Side-chain swaps in a nanobody directed at an acylphosphatase

The site on this Acidobacteriota acylphosphatase poses a mixed chemical problem: nonpolar helical side chains lie among arginines, next to loops and a strand that offer backbone groups for hydrogen bonding. A binder has to cover the nonpolar surface while accommodating the charges around it. All structures and effects described here come from a prediction model, not from measurement, and may not reflect real binding.

Target sequence: MHVSRRYVISGRVQGVGFRYFTQDAAVREDVCGWVRNMADGRVEVEAEGETEAVQRFEIRVRCGPPGARVDGVETTDRGVGVVSDPTPAPRRRNTGFAIR

Starting nanobody: QVQLVESGGGLVQAGDSLRLSCAASGRTSSLFAMAWFRQAPGKEREFVAAIIWLVDLTYYADSVRGRFTISKDNAKNTVNLRMNSLKSEDTAIYYCAALSPQRIPGIRDPEGYDYWGQGTQVTVSS

Modelled complex:
């Protein structure tokens, strides 16, 4: 099953390598999407992939890199509406995971 | 509802290695992370290492990085701490701790851990 989710991460999460950590986590778990710093000091992530892969990715992001302190993670399920159509591409539609 | 039992402590000489084990029993299916903390006489309990149960993510205190290795054995619900190149400064009671996923984890913060073992003494002589 394929899922898509958006995360907003609060805490001491900017200037600590969080975006690179998130990209590495995405590569390790075969998750596509992106991560960016928000102007208010939070980090925003969108991620999509197989349900179990996204779940493991979430665990990594909740833990963060050694220098971070994650105080909260707001999760929005974007569901099949974001994926819109589970097209017949059995290979992953892996456009990678971008740092924005 | 989770019980933690440490083993493997003892008296060793500087430069030696030692392996600590922590076995978890009870309702272990809800564990998020396991960690080692230590407390030397007259000092506060300090973070040593942690491992996240479902992924291969590990954390180390700067003072032990490169010398200590935390690992897990999923089949036995056991976490191990291999301590190499031991120094007299490593002398402490070592505590195993476990964290369930009730809230965002403070992996390095002892106040964030729900379950604790009784501790095992490690003494490193010069």

Numbering is sequential along each chain. At the start, binder F32 in CDR1 and a run of CDR2 residues cover the target helix around I59, R60 and C63, and binder D56 forms salt bridges with target R28 and R60. In CDR3, I104 lies against target V70, G72 and V73. Each mutant is made from the reference, meaning the best design so far, and compared with it. All swaps are in the binder.

The model suggests that L to I at position 57, together with R to Q at position 108, lowers affinity. Binder L57 in CDR2 rests against target F21, R60 and C63, while R108 in CDR3 only grazes target P66. The mutant cannot be placed reliably, so its contacts are unknown. Branching nearer the backbone may spoil the fit at 57, though the lost charge could also matter. The reference stays.

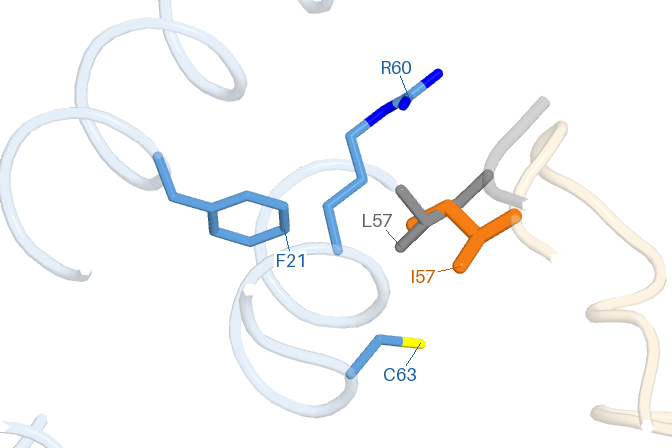
L to I at position 57 beside target F21, R60 and C63, with the old side chain gray, the new one orange and target residues blue. Only one of the repeated predictions is pictured each time, with dashes for its possible hydrogen bonds; some don't hold up in repeat predictions, and the text doesn't count them.

The sequence containing L to G at position 57 and Y to G at position 59 is predicted to bind far more loosely. Binder Y59 in CDR2 covers target C63 and P66 and hydrogen-bonds to the backbone of C63 and G64. The glycines remove both side chains and probably loosen the loop as well. No dependable pose results, and neither swap is kept.

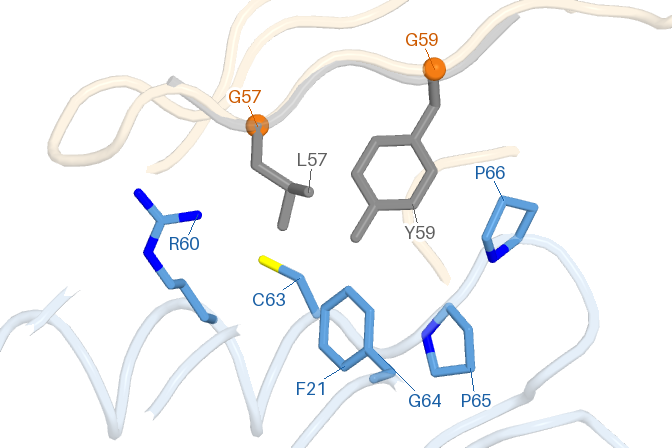
The glycine swaps at 57 and 59, overlaid on the reference pose near target F21, C63 and P66.

Given L to F at position 54 and L to Y at position 57, the mutant is expected to fall far short of the reference. These CDR2 leucines meet the target at I59 and around F21, respectively. Aromatic rings may be too bulky there, but the uncertain pose cannot show which is at fault. Both leucines remain.

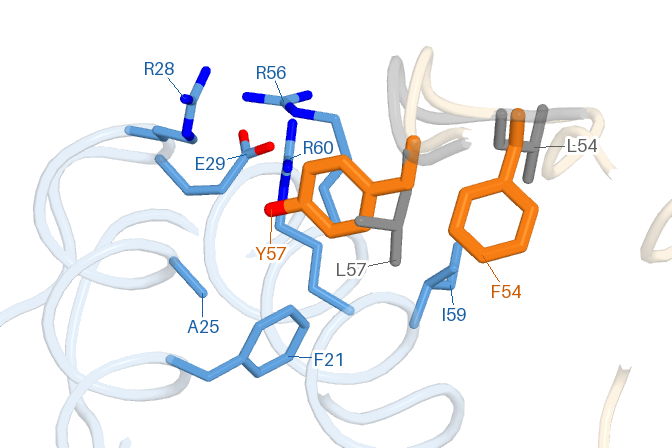
L to F at 54 and L to Y at 57, overlaid on the reference pose near target F21, R56 and I59.

The next change is W to L at position 53 with I to N at position 104, and the predicted hold tightens. Position 53 in CDR2 has no consistent target contact with either side chain. Binder N104 trades the nonpolar contacts of isoleucine for a hydrogen bond to the backbone of target D71. An amide suits exposed strand backbone, although the tryptophan swap may contribute indirectly. This mutant becomes the reference.

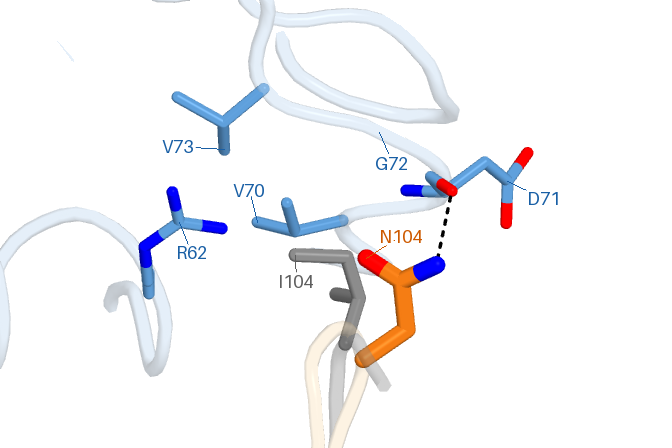
I to N at position 104 beside target V70, D71, G72 and V73.

The model suggests that L to H at position 54 and N to H at position 104 leave affinity much lower. One imidazole replaces the leucine touching target I59, and the other replaces the amide bonded to target D71. The rigid rings may reproduce neither interaction, and the binder's placement becomes uncertain. The pair is dropped.

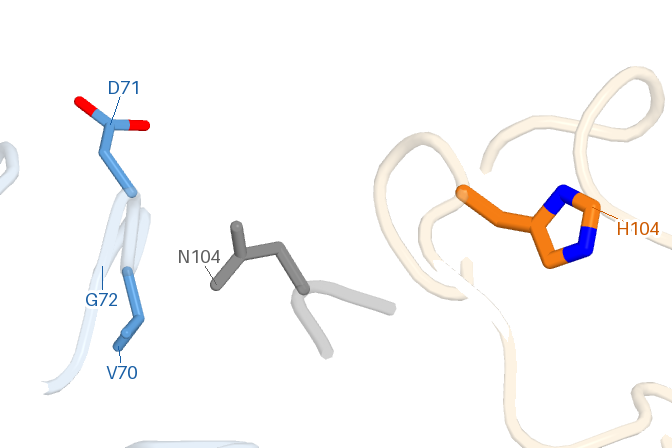
N to H at position 104, overlaid on the reference pose near target V70, D71 and G72.

With V to I at position 55 and G to E at position 112, the sequence is predicted to bind more loosely. Binder V55 in CDR2 nestles among target R56, I59 and R60, and its backbone hydrogen-bonds to R60. Binder G112 in CDR3 makes no lasting contact. An extra carbon could crowd position 55, or glutamate could alter CDR3; without a reliable pose, either is possible. The reference is unchanged.

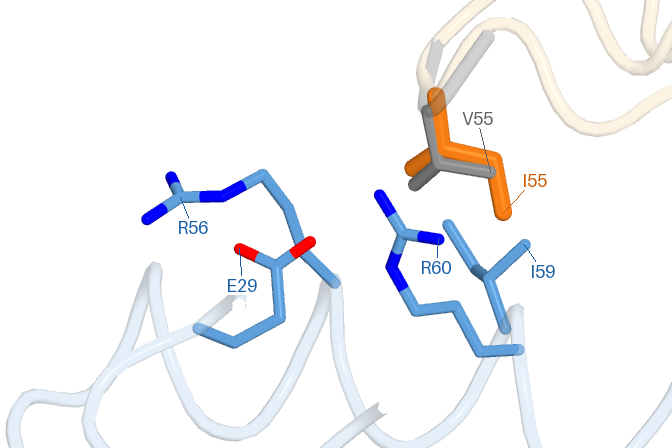
V to I at position 55 among target R56, I59 and R60.

Given L to Y at position 54 and N to L at position 104, the mutant is expected to bind less well than the reference. Tyrosine brings a large ring toward target I59, and leucine has no side-chain group to bond with the target D71 backbone. The pose is poorly defined and the effects cannot be separated. Neither swap is retained.

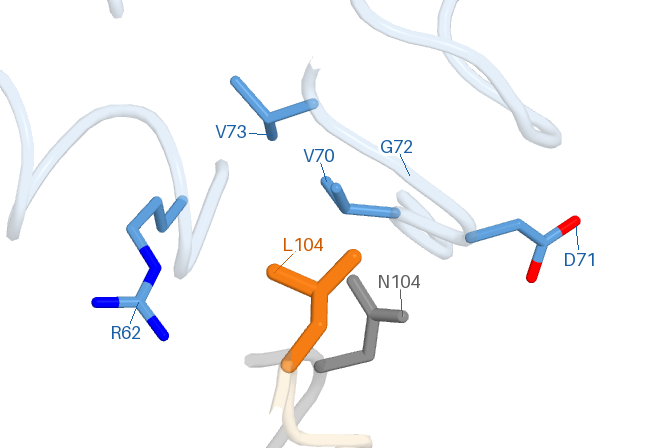
N to L at position 104 near target R62, D71 and G72.

Changing L to G at position 54 and N to G at position 104 greatly weakens the predicted hold. The side chains that reach target I59 and D71 both disappear, and two loops gain flexibility, which may explain why the model finds no settled arrangement. This mutant is set aside.

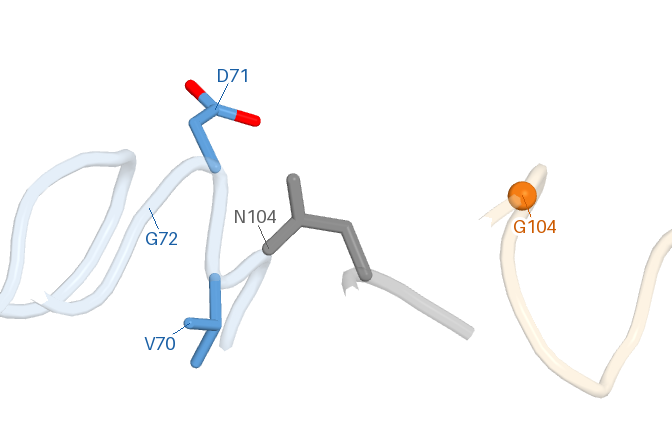
N to G at position 104, overlaid on the reference pose near target V70, D71 and G72.

The model suggests that I to V at position 52 with G to K at position 112 raises affinity. Binder V52 in CDR2 touches target C63 just as isoleucine does, and K112, like the glycine, forms no persistent contact. The contacts therefore do not explain the gain. Both swaps pass into the new reference.

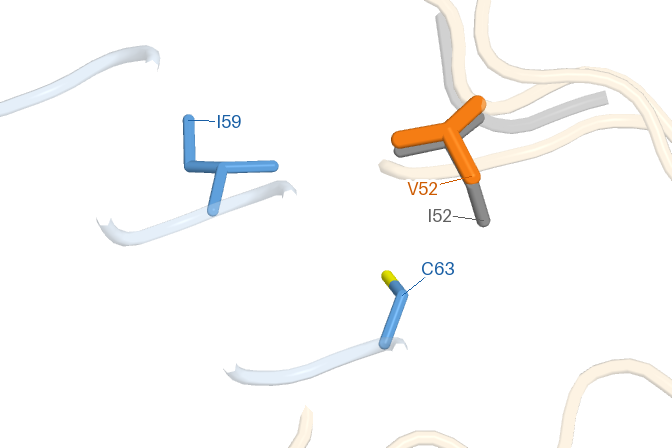
I to V at position 52 near target I59 and C63.

The sequence containing V to E at position 55 and R to D at position 103 is predicted to bind much more loosely. Binder R103 in CDR3 only brushes target R62, whereas V55 is closely engaged with the helix. Acids might seem suited to the nearby arginines, but a carboxylate at 55 would also face nonpolar target I59. No trustworthy pose emerges, and the reference stands.

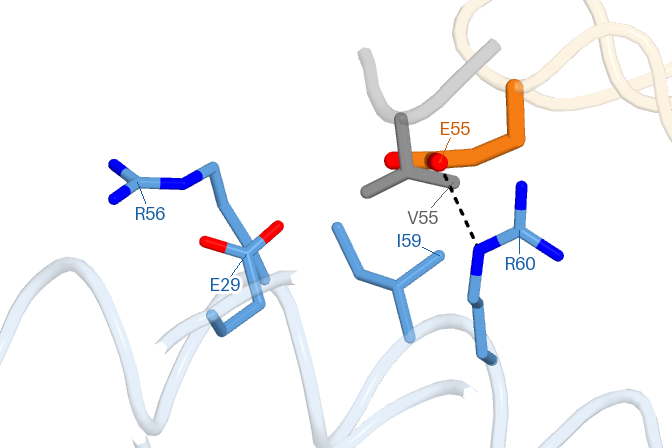
V to E at position 55 among target E29, R56, I59 and R60.

Given F to E at position 32 and Y to N at position 59, the mutant is expected to fall well below the reference. Binder F32 covers target I59 and C63, while binder Y59 lies over target P66 and bonds to the G64 backbone. Smaller polar side chains probably cover this surface poorly, and the pose is unresolved. Both aromatics stay.

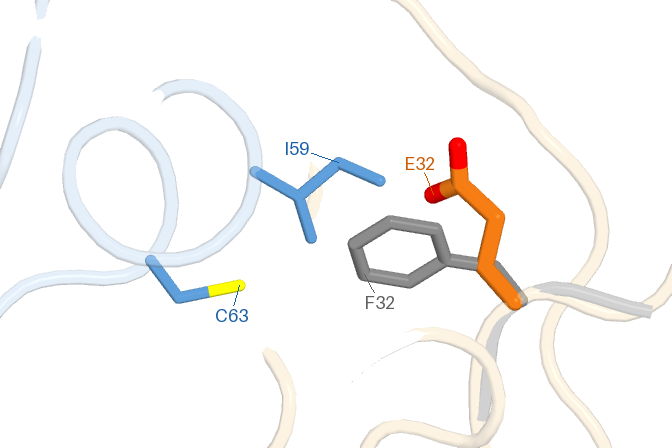
F to E at position 32, overlaid on the reference pose near target I59 and C63.

The change here is V to D at position 55 with N to H at position 104, and the predicted hold is far looser. An acid again replaces the valine against the target helix, and histidine again displaces the amide at target D71. The binder cannot be positioned with confidence. Each swap echoes an earlier loss, but neither is tested alone, and both are discarded.

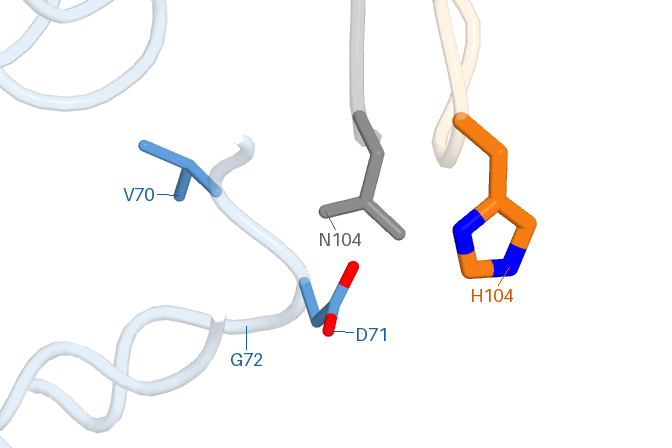
N to H at position 104, superimposed on the reference pose beside target V70, D71 and G72.

The model suggests that N to L at position 104 with P to N at position 105 increases affinity. Binder L104 gives up the bond to target D71 and settles against R62 and G72. Binder P105 touches target C63, whereas N105 lies along R69 and hydrogen-bonds to D71 and the V70 backbone. Binder Q102 also gains a bond to the target I59 backbone and contact with R62, while binder L54 leaves target I59. The amide's role seems to move one position along CDR3, which may be why leucine fares better here than alongside Y54. This becomes the reference.

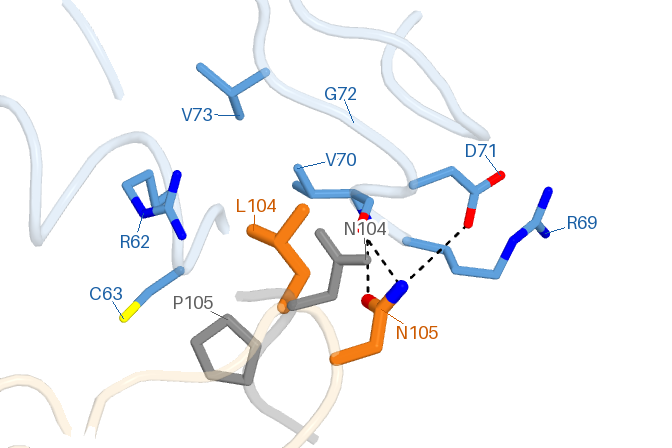
N to L at 104 and P to N at 105 near target R62, R69, V70, D71 and G72.

The sequence containing L to E at position 54 and P to S at position 101 is predicted to bind more tightly. Binder L54 now rests against target R56, and glutamate keeps that contact. Opposite charges may help, although no salt bridge is seen. Position 101 in CDR3 has no regular contact before or after, so any effect is probably indirect. Both swaps carry forward.

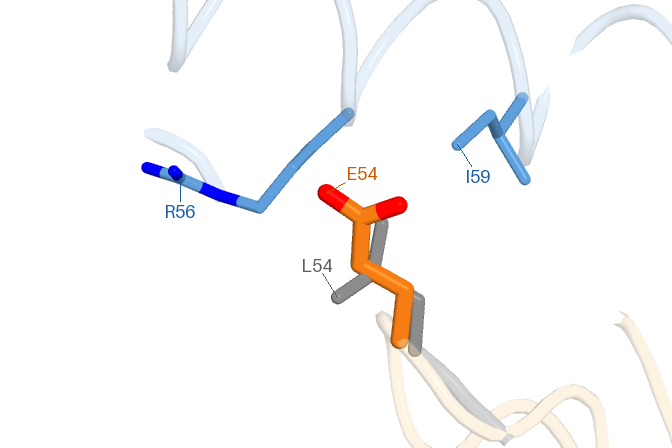
L to E at position 54 near target R56 and I59.

Given Y to S at position 59 and L to A at position 104, the mutant is expected to bind far less well than the reference. Binder S59 loses the tyrosine's contacts with target C63, G64 and P66, and A104 leaves target G72 and only skims R62. The binder shifts: its I107 meets target C63 and its R108 bonds to the C63 and G64 backbone, while its E54 and Q102 disengage from the helix. The new contacts apparently do not compensate, and the reference is retained.

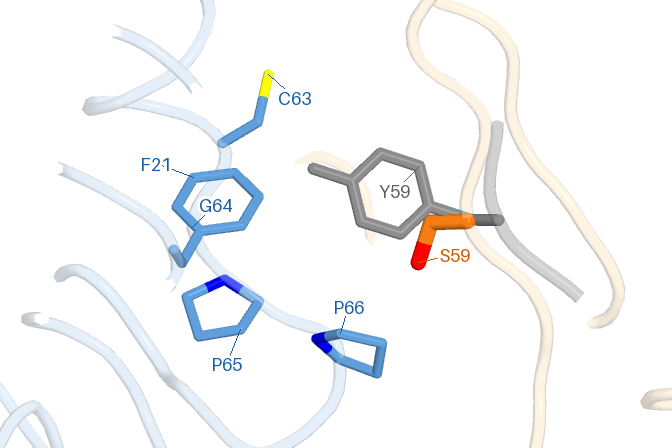
Y to S at position 59 near target C63, G64 and P66.

Changing F to L at position 32 and Y to I at position 59 sharply loosens the predicted hold. Both side chains stay nonpolar, but the rings flanking target C63 are gone, as is the hydroxyl able to reach the G64 backbone. The pose is indeterminate, and hydrophobicity alone seems insufficient for this pair. The swaps are not adopted.

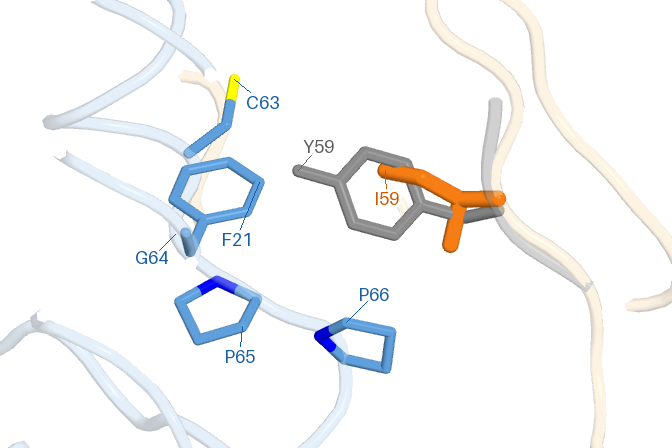
Y to I at position 59, overlaid on the reference pose near target C63, G64 and P66.

The model suggests that L to M at position 104 with R to E at position 108 leaves affinity far lower. Binder M104 extends beyond target G72 to V70 and D71, while E108 loses the slight contact with target P66. Elsewhere, binder E54 leaves target R56 and binder Q102 loses its bond to target I59. Wider contact at the strand may come at the helix's expense. The reference remains.

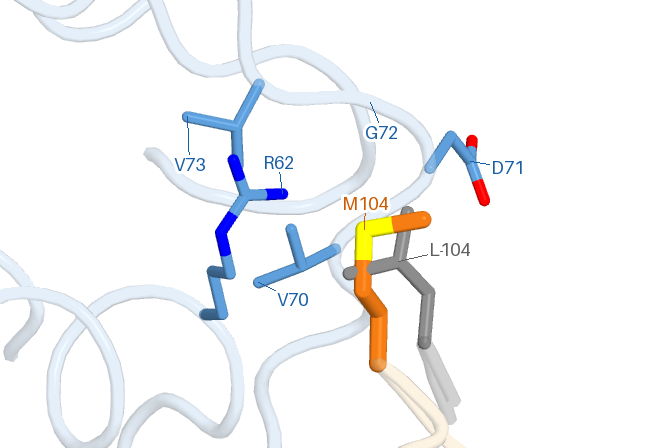
L to M at position 104 beside target V70, D71 and G72.

The sequence containing L to R at position 104 and R to E at position 108 is predicted to bind far more loosely. Binder R104 moves from target G72 to C63, and E108 again has no stable contact. Binder V52 regains target C63, but F32, E54 and Q102 lose contacts with target I59 or R56. The charge reversal shared with the previous mutant is a plausible cause, though it is never isolated. Neither swap is kept.

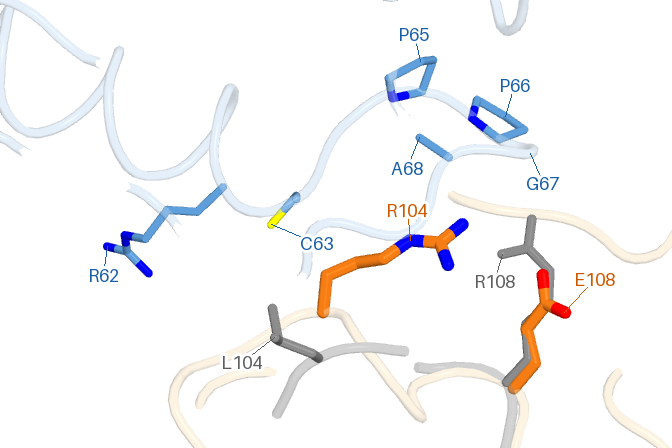
L to R at 104 and R to E at 108 near target R62, C63 and P66, with the reference overlaid on the new pose.

The best design overall is the mutant that introduces E54 and S101, which also carries V52, L53, L104, N105 and K112. Its modelled interface is confident, and it is predicted to bind far better than the starting nanobody.

Final nanobody: QVQLVESGGGLVQAGDSLRLSCAASGRTSSLFAMAWFRQAPGKEREFVAAIVLEVDLTYYADSVRGRFTISKDNAKNTVNLRMNSLKSEDTAIYYCAALSSQRLNGIRDPEKYDYWGQGTQVTVSS

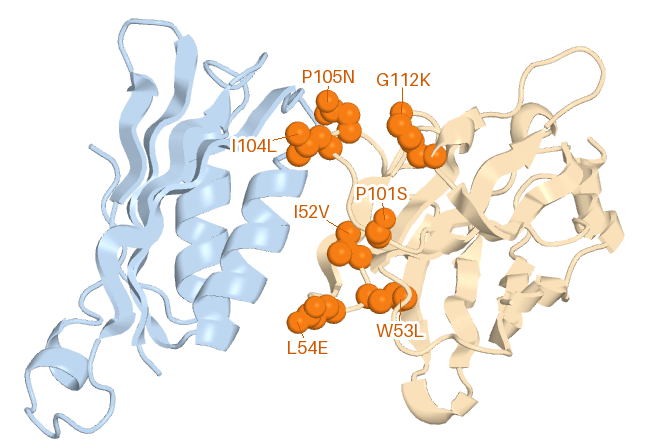
The final complex, with the target pale blue, the binder pale orange and side chains that differ from the start as orange spheres.

For this target, the predictions favor nonpolar cover of the helix with hydrogen bonds to the surrounding backbone. In the binder, that means aromatic F32 over target I59 and C63, compact V55 among target R56, I59 and R60, and L57 against target F21 and C63. Binder Y59 supplies both a ring for target P66 and a bond to G64, and glutamate suits binder position 54 when it faces target R56. In CDR3, the favored arrangement has the Q102 and N105 amides bonded to the backbone of target I59 and V70, with L104 against target G72.

The predictions disfavor mutants that remove the rings at binder positions 32 or 59, replace L57, enlarge or acidify V55, put rings or glycine at 54, or lose R108. Because every swap is tested with a partner, these preferences describe combinations more securely than single residues.